The target was phosphopantetheine adenylyltransferase.

Target sequence: MNIALFPGSFDPVTKAHVDIVKRSVALFDKVYIGIGVNSSKQSYLSIEKRQQMLRAVFETEPKIHIIAYEGLTVDFCRSIDANFMIRGIRTVSDFEYEKAIAQMNHALAPEIESIFIVSKPGYSSISSTIVREILRHNGDVSQFIPKEALAYL

Starting minibinder sequence: MRVLDVRDYDGKFTTTTIQRDNGDYIVIVTVFDPNGNIRFILVFFFEPDEIPDELYDEFIEYLQQ

Predicted complex (target, then binder):
Amino acid sequence: MNIALFPGSFDPVTKAHVDIVKRSVALFDKVYIGIGVNSSKQSYLSIEKRQQMLRAVFETEPKIHIIAYEGLTVDFCRSIDANFMIRGIRTVSDFEYEKAIAQMNHALAPEIESIFIVSKPGYSSISSTIVREILRHNGDVSQFIPKEALAYL
Amino acid sequence: MRVLDVRDYDGKFTTTTIQRDNGDYIVIVTVFDPNGNIRFILVFFFEPDEIPDELYDEFIEYLQQ
């Protein structure tokens, strides 16, 4: 069984995240969307809210599972028998950054493969950081956020 | 699902082009370390009539360096 973890903060989930997750369904038998919890860092949305949004977005996707975790991502992969870690990338510059992290993860857990799904160009400008900035100024984020998640903002 | 093409770039990486039954195709790029172990994998998704684009060519060029 091919099990993958898609880790991130999802603060909030965006249409770019959804694109990556939906593409990953073609590749794996099970995909966990893992919300990494960092107790020393402020988040925009509570962990409970982020989980609710993700569950609403992927309600009809039987391969998709939502979970929060603490600690090293590779340790969590091992705990759920995920031998694949998914990252979305948009450009070669993004890949340079993500490659460094993947090399460190490989050193820690050589059995876990890093899978980089290259996003469609139309999603390349969408990030949670930009979405949060718009929200802080009471702007409309509906074009960047899945419809099912908007009710939770 | 059928394999359309497999290319090897001097043992540094391979590309495998797979066409899905719905006509979409996937290019899987497997990148190796000097010992021949997999370092990471990139996956590109294309529509049935889409040719690999400038971004794909940029990644291939980058990996050949």

Every structure and effect described here was computed, and none was confirmed by experiment.

The first round put isoleucine in place of Phe44, which lay on the binder's fourth strand against the target's Val118. Predicted affinity decreased sharply. Isoleucine still reached Val118, while the binder's Leu42 shifted from target Phe95 toward Ile89, Phe116 and Val118. The smaller side chain may have disturbed the packing nearby, though the contacts hardly explained so large a loss.

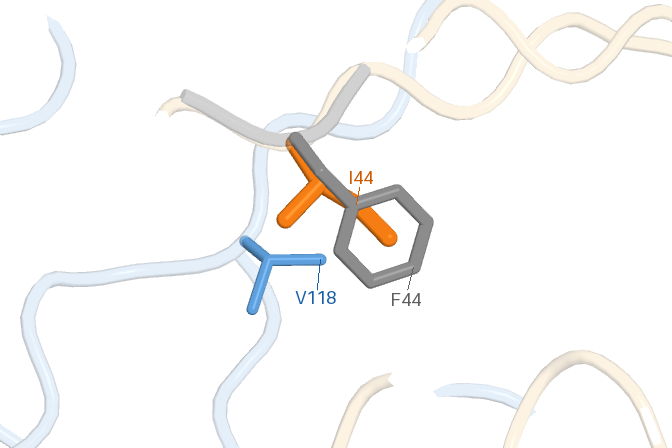
Isoleucine in place of Phe44 beside target Val118, with the old side chain gray, the new one orange and the target blue. Throughout, dashed lines are the polar contacts of just the one model drawn; some don't hold up in repeat predictions, and the text doesn't count them.

Round two tried glutamate in place of Arg39, a residue on the same strand whose positive charge sat close to the target's Lys99. The predicted effect was positive, and this design became the incumbent. Glutamate lay against target Gln103 and hydrogen-bonded to it. Relief of the repulsion between like charges probably helped.

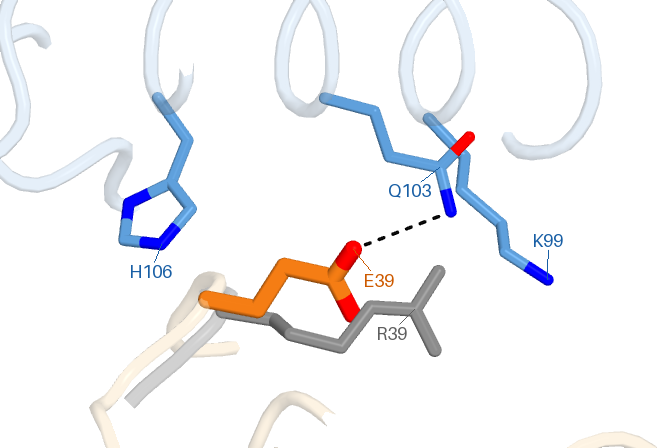
Glutamate in place of Arg39, with target Lys99, Gln103 and His106.

Round three combined tyrosine in place of each of Asp33, Phe44 and Glu58 with glutamine in place of Phe45. From a loop, Asp33 had hydrogen-bonded to target His106, and helical Glu58 had grazed Val92. Phe44 had met Val118, and Phe45 had covered Arg23, Leu27 and Ile117. The result was a large predicted loss, with no reliable placement of the binder. Polar glutamine may have suited that largely hydrophobic patch poorly, but its effect was not isolated.

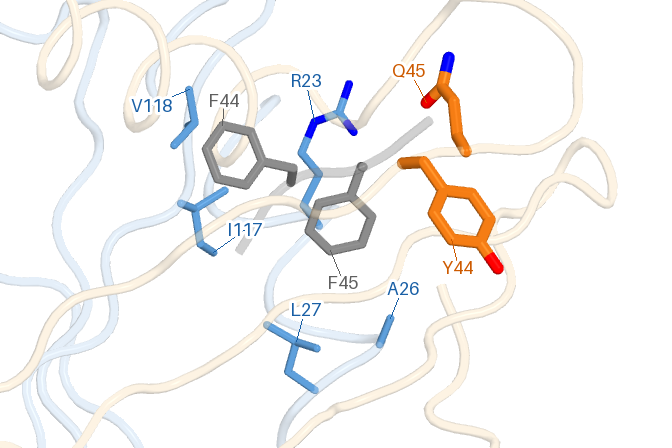
Glutamine in place of Phe45 and tyrosine in place of Phe44, laid onto the earlier pose near target Arg23, Leu27, Ile117 and Val118.

Round four returned to isoleucine in place of Phe44, the neighbor of target Val118, now with Glu39 in the binder. This was predicted to destabilize the complex. Again the Val118 contact survived and the binder's Leu42 left target Phe95. Simply touching Val118 did not seem enough to stand in for the ring.

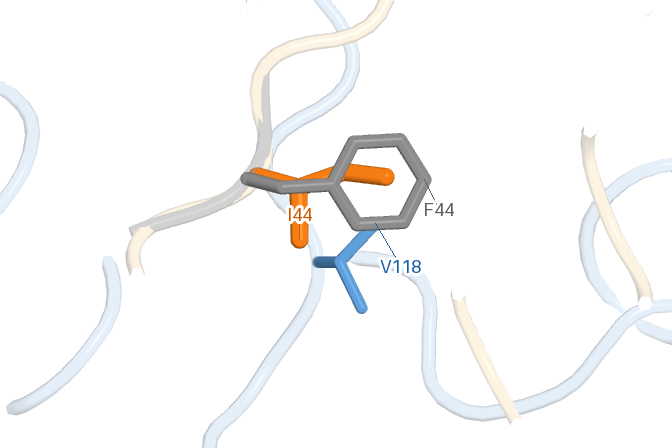
Isoleucine in place of Phe44, next to target Val118.

In round five, the fourth strand received arginine in place of Phe40, isoleucine in place of Leu42 and leucine in place of Phe45, and the helix received phenylalanine in place of Tyr62. Phe40, Leu42 and Tyr62 had all touched target Phe95, with Tyr62 also hydrogen-bonding to Lys99, while Phe45 had rested on the Leu27 patch. The predicted effect was strongly negative, and the binder's position became uncertain. Arginine could have brought positive charge back near Lys99, although the other replacements may have contributed.

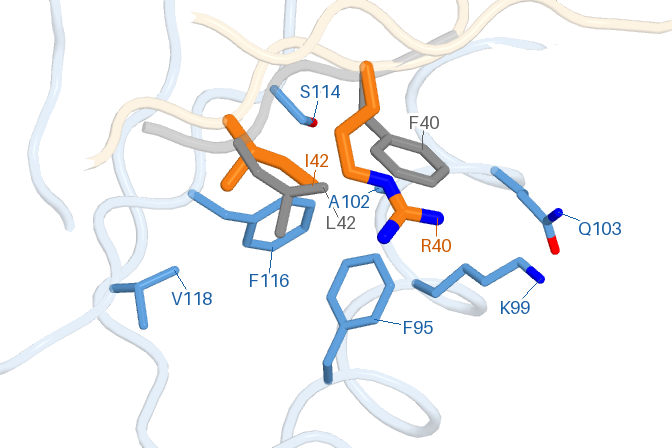
Arginine in place of Phe40 and isoleucine in place of Leu42, laid onto the earlier pose near target Phe95, Lys99 and Phe116.

Round six used leucine in place of Phe40, methionine in place of Phe45 and, in the helix, isoleucine in place of Leu55 and phenylalanine in place of Leu63. Phe40 had spanned target Phe95, Lys99, Ser114 and Phe116, and Phe45 had covered the Leu27 patch. Leu55 had met Val118, and Leu63 had brushed Phe95. Predicted affinity decreased. Leu40 missed Lys99 and Ser114, Met45 missed Ile117, and Ile55 loosened from Val118. Phe63 did settle against Phe95, but perhaps could not offset the reach lost elsewhere.

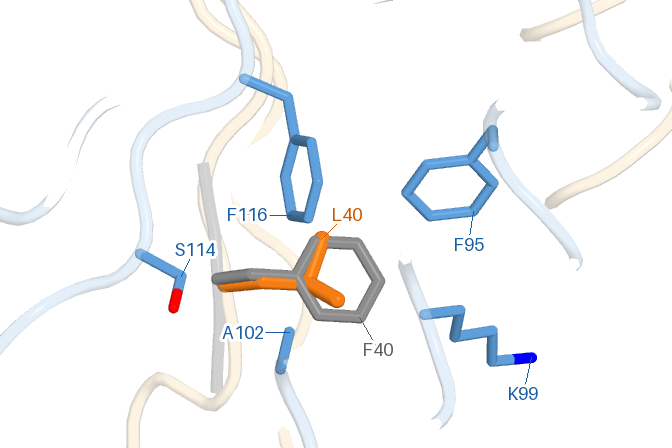
Leucine in place of Phe40, with target Phe95, Lys99, Ser114 and Phe116.

Round seven brought leucine in place of Asp33, arginine in place of Ile41, isoleucine in place of Phe44 and glutamate in place of Asp53. Asp33 had bonded to target His106, Phe44 had met Val118, and Asp53, in a loop, had skimmed Pro121. Ile41 had rested on Ile115 while pairing its backbone with Ser114 and Phe116. Predicted affinity was essentially unchanged, so the incumbent stayed. Arg41 kept those contacts and added a salt bridge to target Glu113, while Leu33 leaned on His106. These contacts may have compensated for Ile44, since the binder's Leu42 once more left target Phe95.

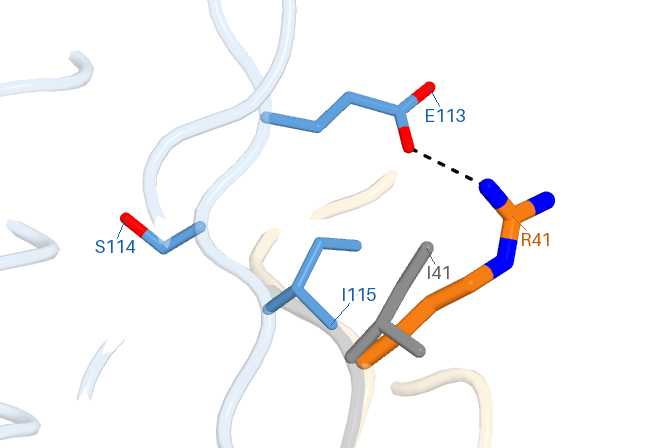
Arginine in place of Ile41, with target Glu113, Ser114 and Ile115.

Round eight placed valine in place of Thr15, on the binder's second strand and without lasting target contact. The predicted effect was neutral. Valine also stayed clear of the target, which probably explained the indifference.

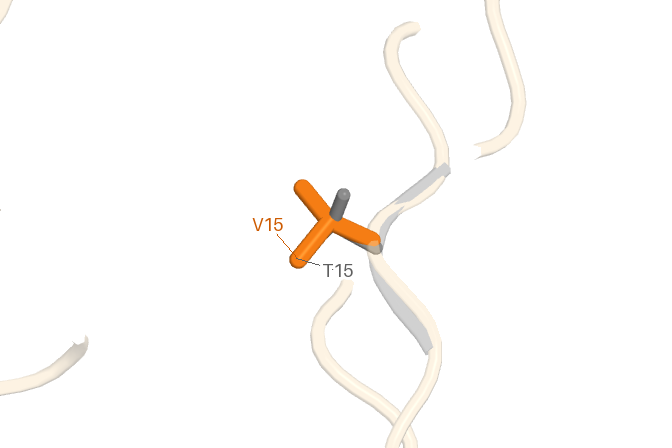
Valine in place of Thr15, with no target residue close enough to draw.

Next came threonine in place of Ile38, a binder loop residue resting on target Glu113. Predicted affinity held about level. Threonine only brushed Glu113 and His106, suggesting that close hydrophobic packing mattered little here.

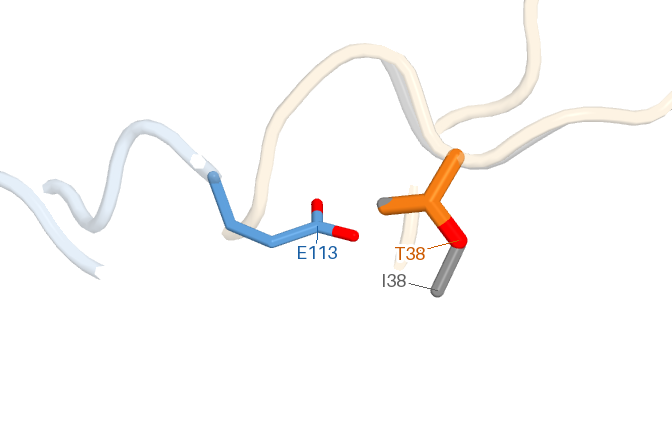
Threonine in place of Ile38, beside target Glu113.

Round ten shortened a side chain in the binder's helix, with aspartate in place of Glu58, which had grazed target Val92. No clear predicted gain or loss followed. Aspartate kept the same charge and faint contact, as might be expected of a conservative replacement at the margin.

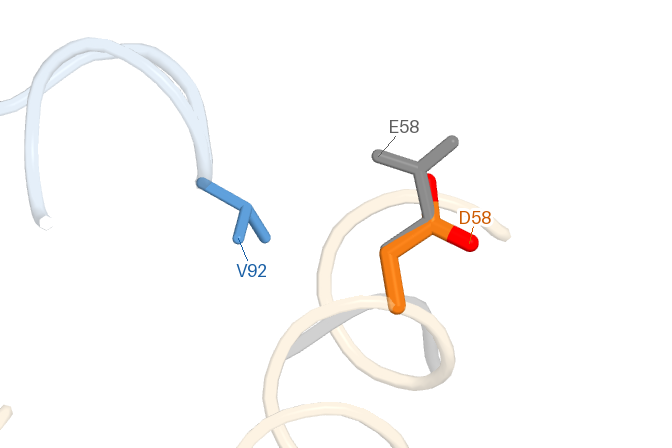
Aspartate in place of Glu58, near target Val92.

Round eleven combined leucine in place of Ile18, isoleucine in place of Phe44, valine in place of Leu55 and tyrosine in place of Phe59. Ile18, on the second strand, had no stable target contact, and Phe44 and Leu55 had both met Val118. From the helix, Phe59 had lain against Ile89, Thr91, Val92, Phe95 and Val118. Together they gave a predicted loss. Tyr59 kept those neighbors and hydrogen-bonded to the backbone of target Thr91, but Val55 scarcely reached Val118. Ile44, already unfavorable alone, could have accounted for the decline.

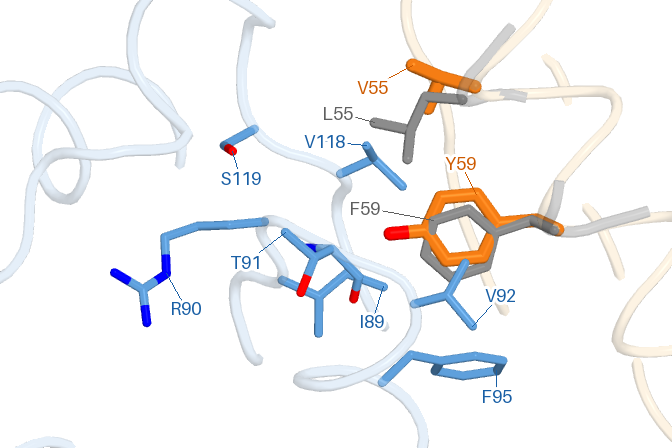
Tyrosine in place of Phe59 and valine in place of Leu55, with target Ile89, Thr91, Val92, Phe95 and Val118.

Round twelve tested threonine in place of Leu42, which sat on the fourth strand against target Phe95 and Phe116. It was predicted to destabilize the complex severely. Threonine retained only Phe116, while the binder's Phe45 lost target Ile117 and its Phe59 lost Ile89 and Thr91. A small polar residue probably underfilled this hydrophobic site and unsettled the surrounding packing.

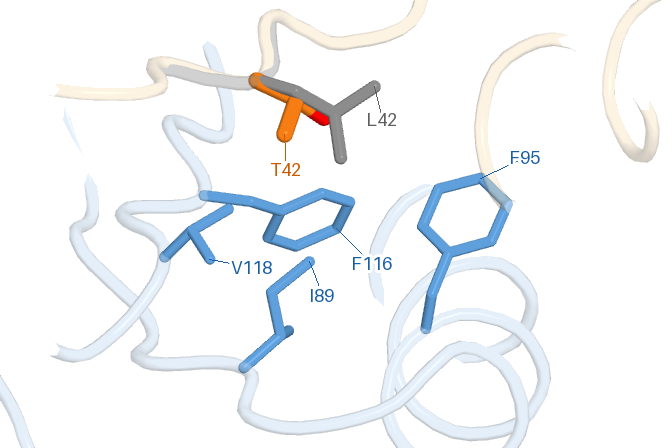
Threonine in place of Leu42, among target Ile89, Phe95, Phe116 and Val118.

Round thirteen introduced glutamate in place of Asp5, arginine in place of Asn37, isoleucine in place of Leu42 and lysine in place of Pro48. Leu42 had touched target Phe95 and Phe116; the others, on the first strand and in loops, had made no persistent contact. Predicted affinity increased, and all four replacements entered the new incumbent. Ile42 kept both aromatic partners, and Arg37 just reached target His106. Branched isoleucine generally suits a strand, but the contacts did not explain the gain, and no single replacement could be credited.

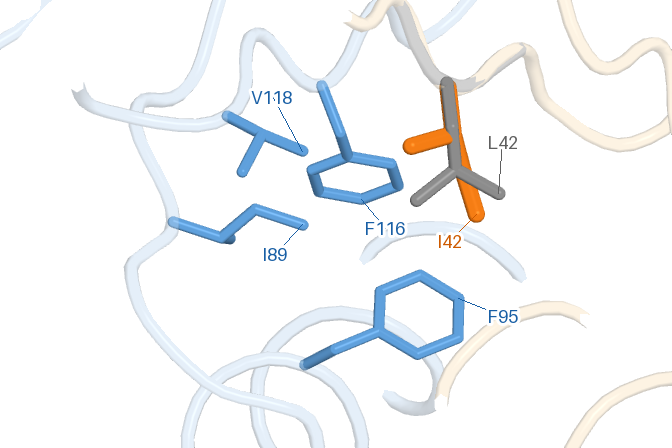
Isoleucine in place of Leu42, among target Ile89, Phe95, Phe116 and Val118.

Round fourteen put tyrosine in place of Phe32, on the third strand and without steady target contact, along with asparagine in place of Arg37, arginine in place of Glu39 and leucine in place of Ile42. Those last three had touched target His106, Gln103, and the Phe95 and Phe116 pair, respectively. The predicted effect was negative. Arg39 only skimmed Lys99 and Gln103, Leu42 lacked Phe116, and the binder's Asp33 lost its bond to His106. Undoing earlier replacements probably mattered, though their shares could not be separated.

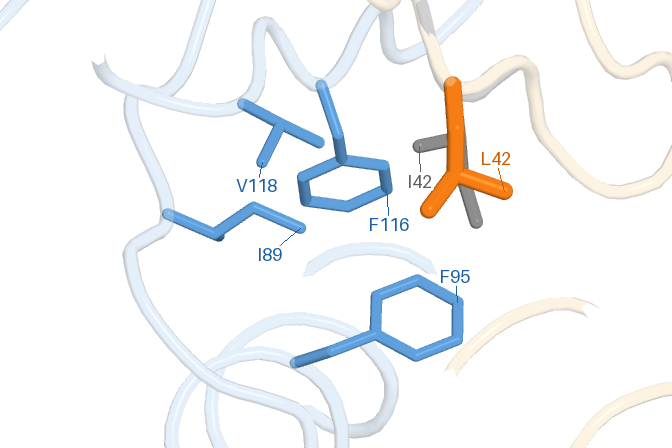
Leucine in place of Ile42, with target Ile89, Phe95, Phe116 and Val118.

Round fifteen had arginine in place of Glu39, methionine in place of both Phe40 and Leu55, and leucine in place of Phe59. Glu39 had met target Gln103, and Phe40 the surface from Phe95 to Phe116. Leu55 had lightly touched Arg90, Thr91, Val92 and Val118, while Phe59 had covered Ile89, Thr91, Val92 and Phe95. This produced a predicted loss. Met55 packed more closely, but Arg39 again faced Lys99, Met40 missed Ser114, and Leu59 retained only Phe95. Renewed repulsion and the missing rings were both plausible causes.

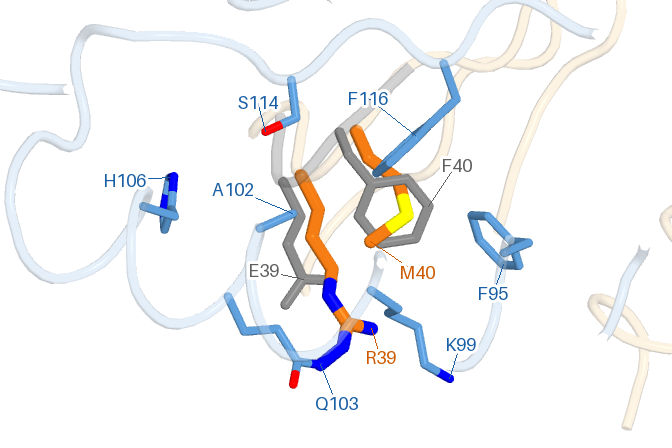
Methionine in place of Phe40 and arginine in place of Glu39, with target Phe95, Lys99, Gln103, Ser114 and Phe116.

Round sixteen tried methionine in place of Ile26, which had just reached target Leu27 from the binder's third strand. Predicted affinity barely moved. Methionine made fuller contact with Leu27, but extra packing there apparently added little.

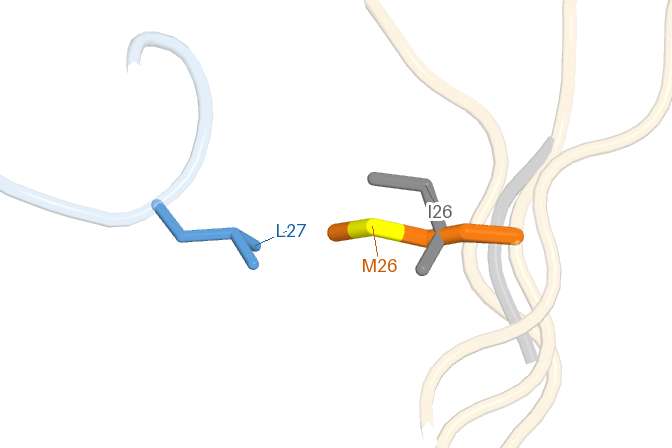
Methionine in place of Ile26, beside target Leu27.

Round seventeen grouped leucine in place of Arg37, phenylalanine in place of Ile38, glutamine in place of Glu39 and tyrosine in place of Phe45. The first three had touched target His106, Glu113 and Gln103, respectively, and Phe45 had covered Arg23, Leu27 and Ile117. Predicted affinity decreased steeply. Tyr45 hydrogen-bonded to the backbone of Arg23 but lost Leu27, Gln39 loosened from Gln103, and the binder's Asp33 lost its bond to His106. Phe38 still met Glu113. Poorer hydrophobic cover and the lost negative charge may both have counted.

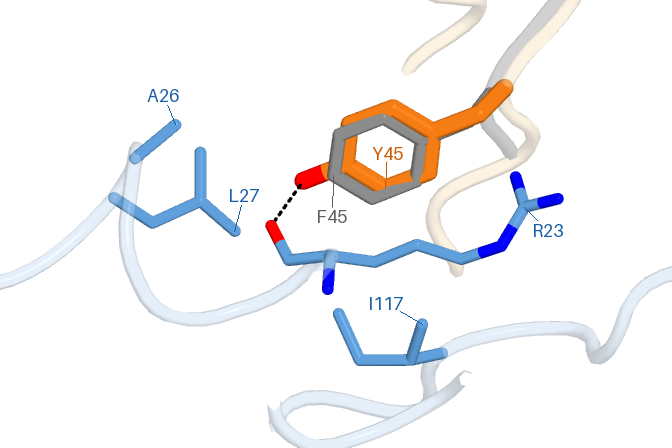
Tyrosine in place of Phe45, with target Arg23, Ala26, Leu27 and Ile117.

Round eighteen put aspartate in place of Glu47, a binder loop residue in faint contact with target Lys120. The predicted effect was negligible. The shorter side chain no longer held that contact, which had probably contributed little.

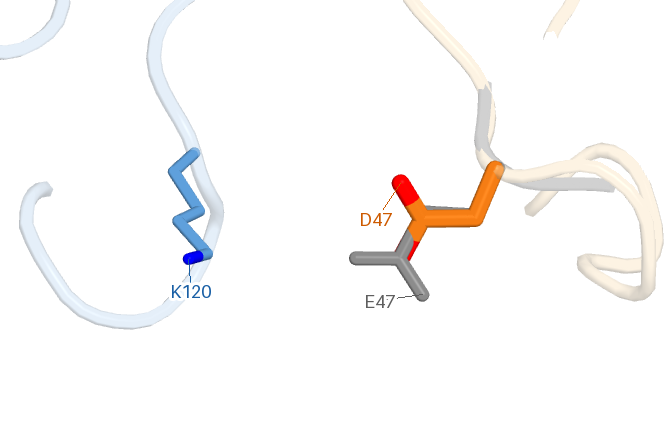
Aspartate in place of Glu47, near target Lys120.

The best design was therefore the incumbent from round thirteen, carrying Glu5, Arg37, Glu39, Ile42 and Lys48. It showed a large predicted gain over the start, with a confidently modelled interface.

Final sequence: MRVLEVRDYDGKFTTTTIQRDNGDYIVIVTVFDPNGRIEFIIVFFFEKDEIPDELYDEFIEYLQQ

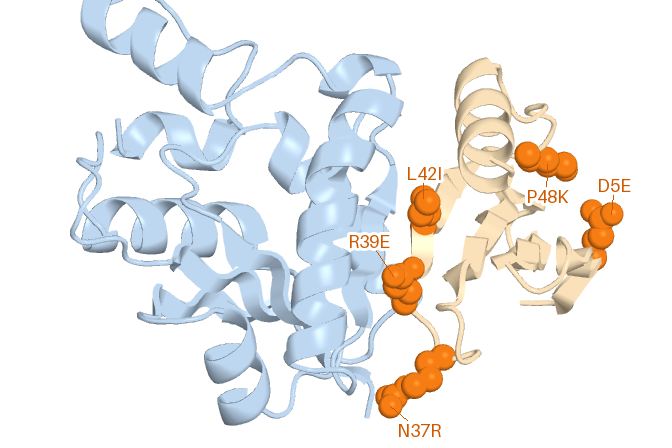
The final complex, with the target pale blue, the binder pale orange and the side chains that differ from the start as orange spheres.

So what did this target want? The predictions favored a binder strand that paired with the target's own, through backbone hydrogen bonds from Ile41 and Val43 to target Ser114, Phe116 and Val118. Along that strand, they favored glutamate at position 39 near target Lys99 and Gln103, a substantial hydrophobic residue such as isoleucine at 42 against Phe95 and Phe116, and phenylalanine at 44 against Val118.

The best design also kept Phe40 over target Phe95 and Phe116, Phe45 on the Leu27 patch, and helical Phe59 and Tyr62 around Val92 and Phe95. Every variant that altered these rings gave a predicted loss, although always in company with other replacements. Binder positions 15, 26, 38, 47 and 58 tolerated the replacements tried. The predictions argued most directly against positive charge at position 39, a small polar residue at 42, and isoleucine as a lone replacement at 44.